The starting design is a 117-residue nanobody that sits against the helices of a four helix bundle protein from Flavobacteriales. All structures and binding outcomes described here are computed from models of the complex, not measured.

Target sequence: MKRFDLEERLIDFAANVILFTNHVEKSYAGNHLTGQIIRSSTSPALNYGEAQSAESNKDFVHKMGICLKELRETNNCLKIIERANLHSNSKILDQLKLEANELISIFVASIKTAKKNAEKK

Starting nanobody: QLQLVESGGGLVQAGGSMRLSCAASGSIGNYRMGWHRQAPGKQRELVAAIYIIIETYDDSVKGRFTISRDNTKNTVYLQMNSLKVEDTAVYYCARRSYGSGGGYDYWGQGTQVTVSS

Residues are numbered sequentially along each chain, not by an antibody scheme. In the binder's CDR2, the backbones of Tyr51, Ile53 and Ile54 hydrogen-bond to target Asn16, while Ile52 and Ile53 cover a patch that includes target Leu19, Phe20, Ile92 and Leu96. Asn30 of CDR1 bonds to target Glu99 and Glu102. Binder Arg32 and Arg96 form salt bridges with target Asp12 and Glu8, respectively, and CDR3 reaches toward the target's N-terminus.

## Mutant 1: Y51S, I53L, Y98R

Before these swaps, Tyr51 rests against target Asp12 and Glu99, Ile53 against target Leu19, Phe20 and Ile92, and Tyr98 against target Met1 and Arg9. Predicted binding is far weaker than for the starting design, which remains the parent sequence. The mutant cannot be placed reliably on the target, so no contacts show which swap is responsible.

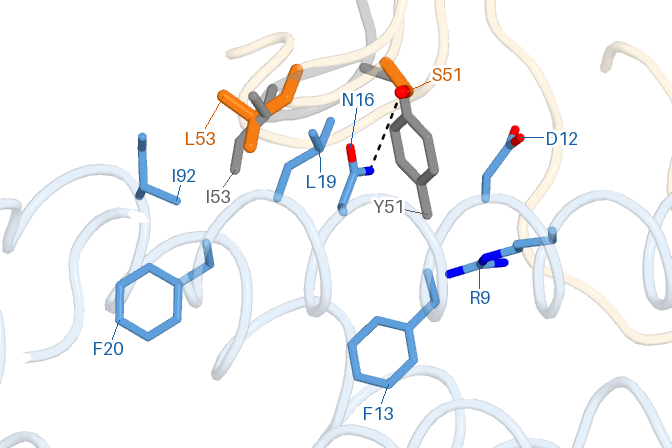
Binder swaps I53L and Y51S, with old side chains gray, new ones orange, and target residues including Asp12, Asn16 and Phe20 blue. Throughout, dashed lines are the polar contacts of just the one model drawn; some don't hold up in repeat predictions, and the text doesn't count them.

## Mutant 2: G29E, Y51H, S100A

Binder Gly29 grazes target Gln95 and Leu98, Tyr51 hydrogen-bonds to target Glu99, and Ser100 brushes target Asp5. The modelled interaction is essentially unchanged, and the swaps are not kept. His51 lies against target Glu99 and adds a side-chain bond to target Asn16, suggesting that a smaller polar ring can stand in for tyrosine. Binder Glu29 and Ala100 remain peripheral.

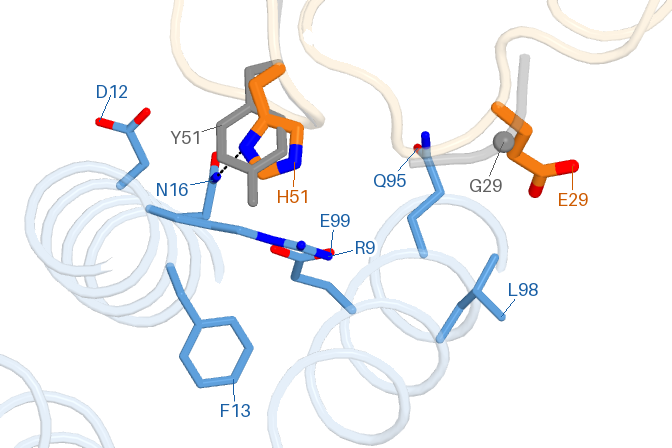
Y51H and G29E near target Asn16, Gln95, Leu98 and Glu99.

## Mutant 3: Y51G, G99S, G102A

These swaps remove the Tyr51 ring from beside target Asp12 and Glu99 and replace two glycines near target Asp5, which Gly102 bonds through its backbone. The mutant underperforms badly in silico and yields no dependable complex. Lost ring packing or reduced CDR3 flexibility could each contribute.

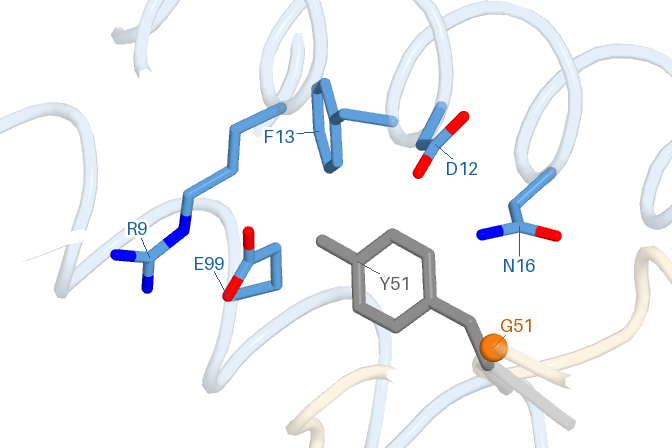
Y51G beside target Asp12, Asn16 and Glu99.

## Mutant 4: I54V, R96E, G101L

In the parent, Ile54 contacts target Asp12, Ala15 and Asn16, Arg96 pairs with target Glu8, and the Gly101 backbone bonds to target Asp5. This mutant is expected to be a stronger binder and becomes the parent sequence.

Val54 retains the contacts with target Ala15 and Asn16, whereas binder Glu96 has no consistent partner and Leu101 only skims target Met1. Both arginine salt bridges disappear, but Tyr98 gains packing and a hydrogen bond with target Asp12, and Ser100 bonds to target Arg9. The benefit may come indirectly from a resettled CDR3, although no single swap can be credited.

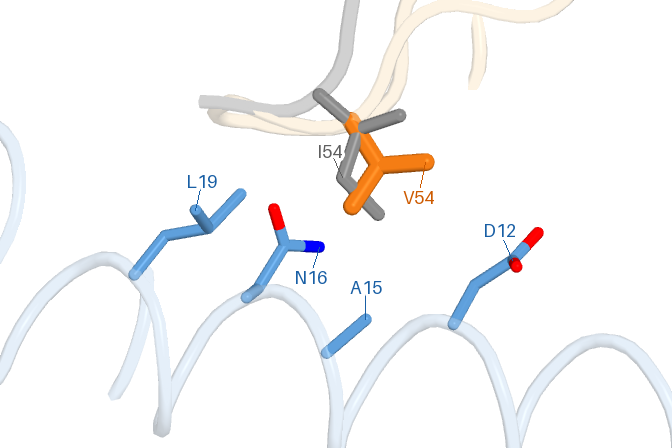
I54V beside target Asp12, Ala15, Asn16 and Leu19.

## Mutant 5: N30G, Y98P, G99L

Binder Asn30 touches target Leu98 and Glu99, Tyr98 lies along target Glu8, Arg9 and Asp12, and binder Gly99 makes only glancing contact. With all three replaced, the modelled interaction gets much weaker. No trustworthy binding geometry emerges, leaving it unclear whether lost contacts or altered loop shape matter more.

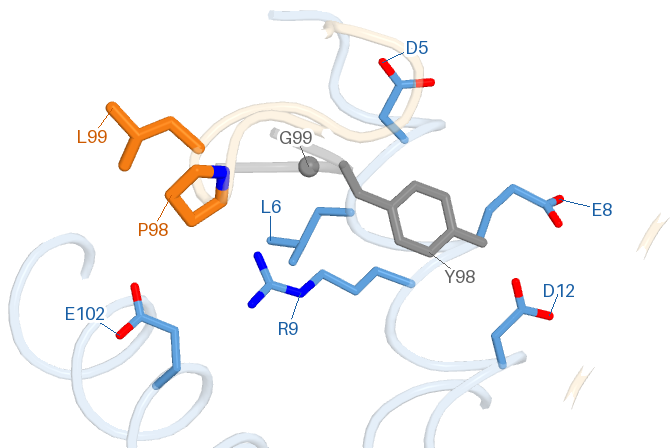
Y98P and G99L overlaid on the parent's pose, near target Asp5, Glu8, Arg9 and Asp12.

## Mutant 6: Y51H, I52H, L101E

Tyr51 adjoins target Asp12 and Glu99, Ile52 nestles among target Asn16, Gln95, Leu96 and Glu99, and Leu101 hardly reaches target Met1. A far weaker binder is predicted, with no reliable placement. Because Y51H is tolerated in mutant 2, suspicion falls on the polar ring at position 52 or the added charge at 101.

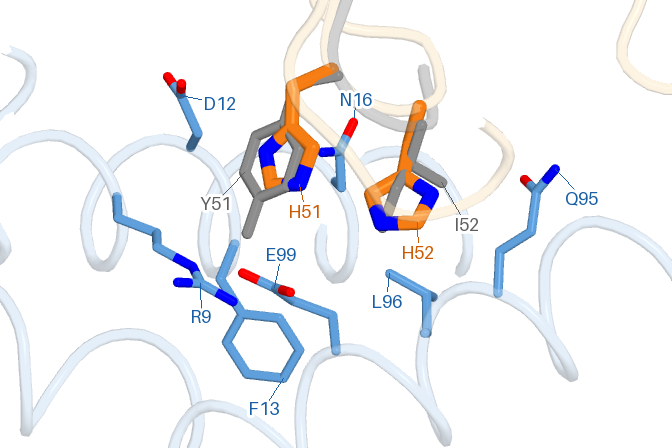
Y51H and I52H among target Asn16, Gln95, Leu96 and Glu99.

## Mutant 7: I53S, V54L, Y98W

The parent's Ile53 covers target Leu19 and Ile92, Val54 meets target Ala15 and Asn16, and Tyr98 bonds to target Glu8, Arg9 and Asp12. Predicted binding is weaker. Ser53 bonds to target Asn16 but gives up the nonpolar packing, and Leu54 touches target Asp12 and Ala15. Trp98 rests on target Phe4 and Arg9 without tyrosine's hydrogen bonds, and Ser100 loses its bond to that arginine. The added polar contact probably cannot repay these losses.

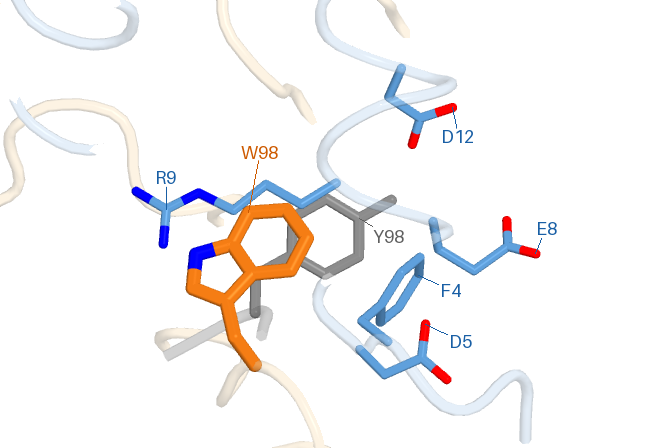
Y98W near target Phe4, Glu8, Arg9 and Asp12.

## Mutant 8: Y51H, I52A, Y98W

Binder Tyr51 and Ile52 both touch target Glu99, with Ile52 also reaching target Leu96, while Tyr98 engages target Arg9 and Asp12. In silico, the mutant underperforms its parent by a wide margin. Its position on the target is uncertain. Alanine may leave the isoleucine's space unfilled, though Y98W could also contribute.

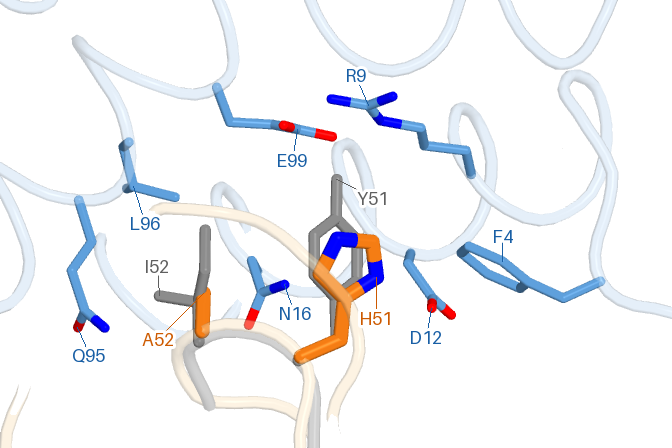
Y51H and I52A near target Asp12, Asn16, Leu96 and Glu99.

## Mutant 9: Y51R, I52T, I53D

These swaps replace the CDR2 stretch that surrounds target Asn16 and touches target Leu19, Ile92, Leu96 and Glu99. The modelled interaction gets far weaker, and no convincing arrangement is found. Putting polar and charged groups over a largely nonpolar patch likely costs them hydration without supplying suitable partners.

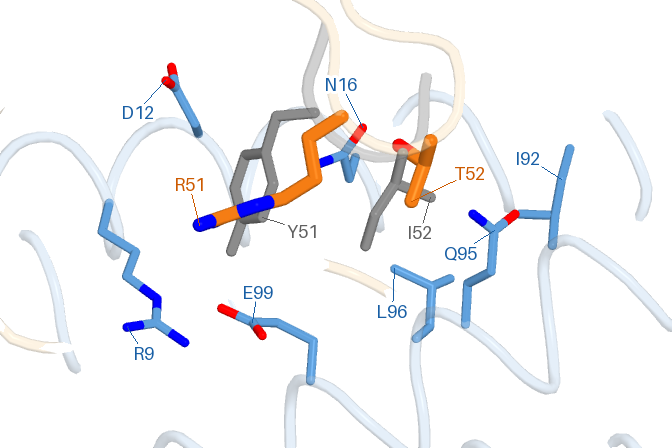
Y51R and I52T overlaid on the parent's pose, near target Asp12, Asn16, Leu96 and Glu99.

## Mutant 10: S100D

Binder Ser100 hydrogen-bonds to target Arg9. With aspartate in its place, predicted binding is much weaker. The nanobody shifts, and Asp100 ends up just touching target Asp5 and Leu6, with no salt bridge to the arginine. Binder Gly99 gains a backbone bond to target Phe4, but Tyr98 lets go of target Asp12. Repulsion from the acidic residues around target Arg9 may outweigh its attraction.

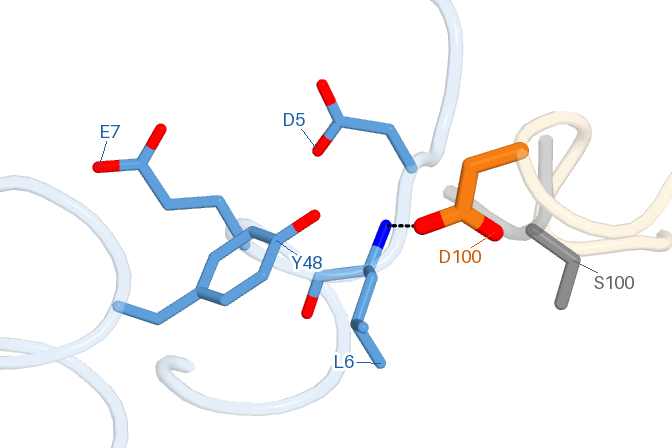
S100D with the parent overlaid on the mutant's pose, near target Asp5, Leu6, Glu7 and Tyr48.

## Mutant 11: I52D

This swap changes only Ile52, which lies against target Asn16, Gln95, Leu96 and Glu99. The mutant is expected to be a far weaker binder and has no well-defined docking position. Aspartate probably both removes nonpolar packing and brings a like charge close to target Glu99. The result supports a role for position 52 in mutants 6, 8 and 9.

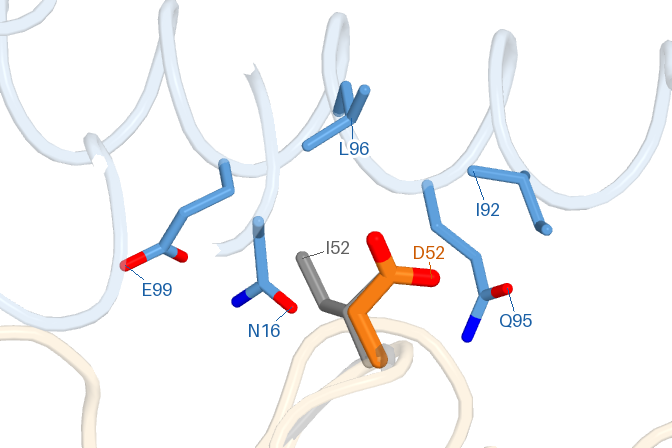
I52D overlaid on the parent's pose, among target Asn16, Gln95, Leu96 and Glu99.

## Mutant 12: N30Y, Y51H

Binder Asn30 and Tyr51 each hydrogen-bond to target Glu99, and they also touch target Leu98 and Asp12, respectively. The mutant outperforms the parent sequence in silico, and both swaps are carried forward. Tyr30 keeps the asparagine's contacts and adds a bond to target Arg9. His51 preserves the backbone bond to target Asn16 and the packing against target Glu99. Given the neutral result of mutant 2, the longer reach of Tyr30 is a plausible cause, but neither swap is tested alone.

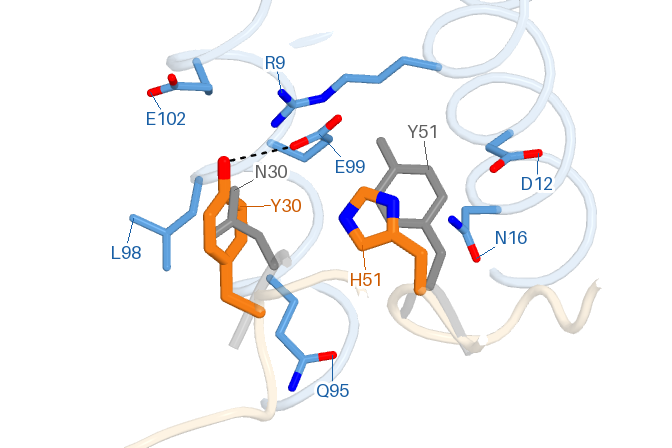
N30Y and Y51H near target Arg9, Asn16, Leu98 and Glu99.

## Mutant 13: Y30Q, I52Q, S100H

In the new parent, Tyr30 and Ser100 both bond to target Arg9, and Ile52 sits against target Leu96 and its neighbours. Predicted binding becomes far weaker. Binder Gln30 and Gln52 both bond to target Gln95, but the packing against target Leu96 and Glu99 is gone, and His100 finds no lasting partner. Arg32 regains its salt bridge with target Asp12, apparently too little to offset the lost packing and bonds to target Arg9.

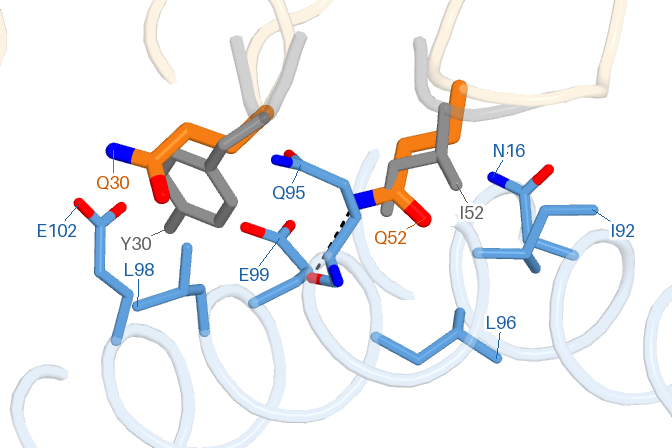
Y30Q and I52Q beside target Gln95, Leu96, Leu98 and Glu99.

## Mutant 14: V54I, Y98R

Val54 touches target Ala15 and Asn16, while Tyr98 packs and hydrogen-bonds with target Arg9 and Asp12. The modelled interaction gets weaker. Ile54 extends to target Leu19, and binder Arg98 and Arg32 form salt bridges with target Glu102 and Asp12, respectively. However, binder positions 98 and 100 both release target Arg9, which suggests that holding it matters more than adding charge pairs.

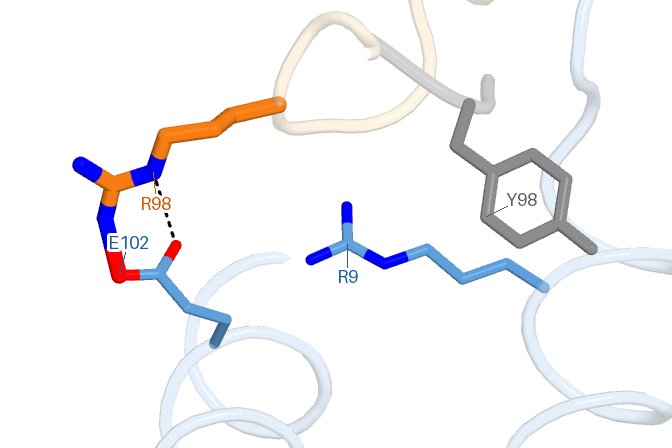
Y98R with the parent overlaid on the mutant's pose, near target Arg9 and Glu102.

## Mutant 15: Y30S, H51S, I53L

The rings of Tyr30 and His51 both lean on target Glu99, and Ile53 covers target Leu19 and Ile92. This combination underperforms heavily in silico. Ser30 still touches target Glu99, Ser51 bonds to target Asp12 and Asn16, and Leu53 stays on the nonpolar patch. Yet the nanobody moves, and CDR3 loses hydrogen bonds to target Arg9 and Asp12. The rings may help set the orientation of the whole binder.

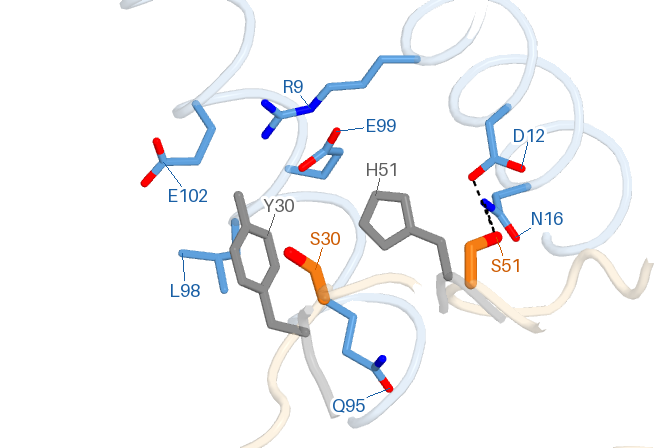
Y30S and H51S near target Arg9, Asp12, Asn16 and Glu99.

## Mutant 16: Y98P

Tyr98 lies against target Arg9 and Asp12, bonding to the first through its backbone and the second through its side chain. With proline here, predicted binding is stronger, and the swap is kept. Pro98 retains the backbone bond and fits against target Phe4, Asp5, Leu6 and Arg9, while His51 picks up a bond to target Asp12. Tyr30 loses its bonds to target Arg9 and Glu99 but gains contact with target Gln95.

The compact ring probably suits this partly nonpolar surface and may stiffen CDR3. The same swap occurs in mutant 5, whose result therefore likely reflects its companion swaps or its different parent.

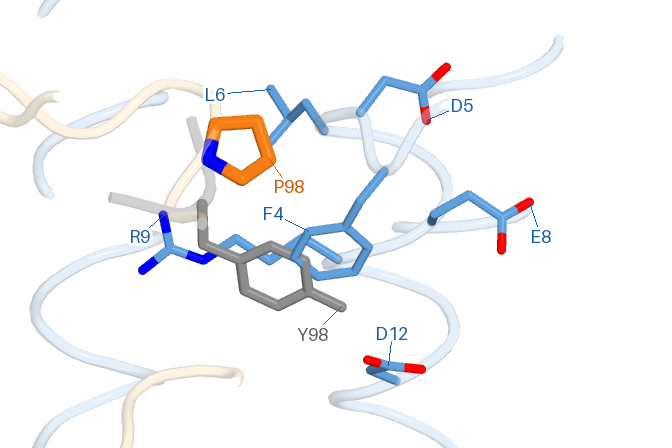
Y98P beside target Phe4, Asp5, Leu6 and Arg9.

## The resulting design and the target's preferences

Mutant 16 is the best design overall. It carries N30Y, Y51H, I54V, R96E, Y98P and G101L, has a confidently modelled interface, and is expected to be a far stronger binder than the starting design.

Final nanobody: QLQLVESGGGLVQAGGSMRLSCAASGSIGYYRMGWHRQAPGKQRELVAAIHIIVETYDDSVKGRFTISRDNTKNTVYLQMNSLKVEDTAVYYCARESPGSLGGYDYWGQGTQVTVSS

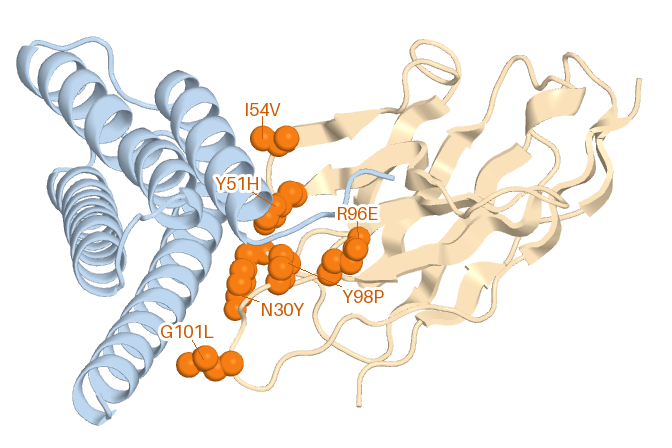
The whole final complex, with the target pale blue, the binder pale orange, and side chains that differ from the start as orange spheres.

The predictions favor a CDR2 whose backbone hydrogen-bonds to target Asn16 while its aliphatic side chains cover the adjoining surface. Binder Ile52 meets target Gln95 and Leu96, Ile53 meets target Leu19, Phe20 and Ile92, and Val54 meets target Ala15. Beside this core, they favor rings that can hydrogen-bond: His51 at target Asp12, and Tyr30 lying over target Leu98 and Glu99 and bonding to target Glu102. In CDR3, the preferred arrangement holds target Arg9 with a compact Pro98 and a small, neutral Ser100.

The clearest changes to avoid are aspartate at binder position 52 or 100, each of which sharply weakens predicted binding on its own. Combined swaps also argue, less directly, against small or polar residues at 52, polar residues at 53, very small residues at 30 or 51, and arginine or tryptophan at 98. Although the site is rich in charges, the models tend to favor close packing and well-placed hydrogen bonds over additional salt bridges.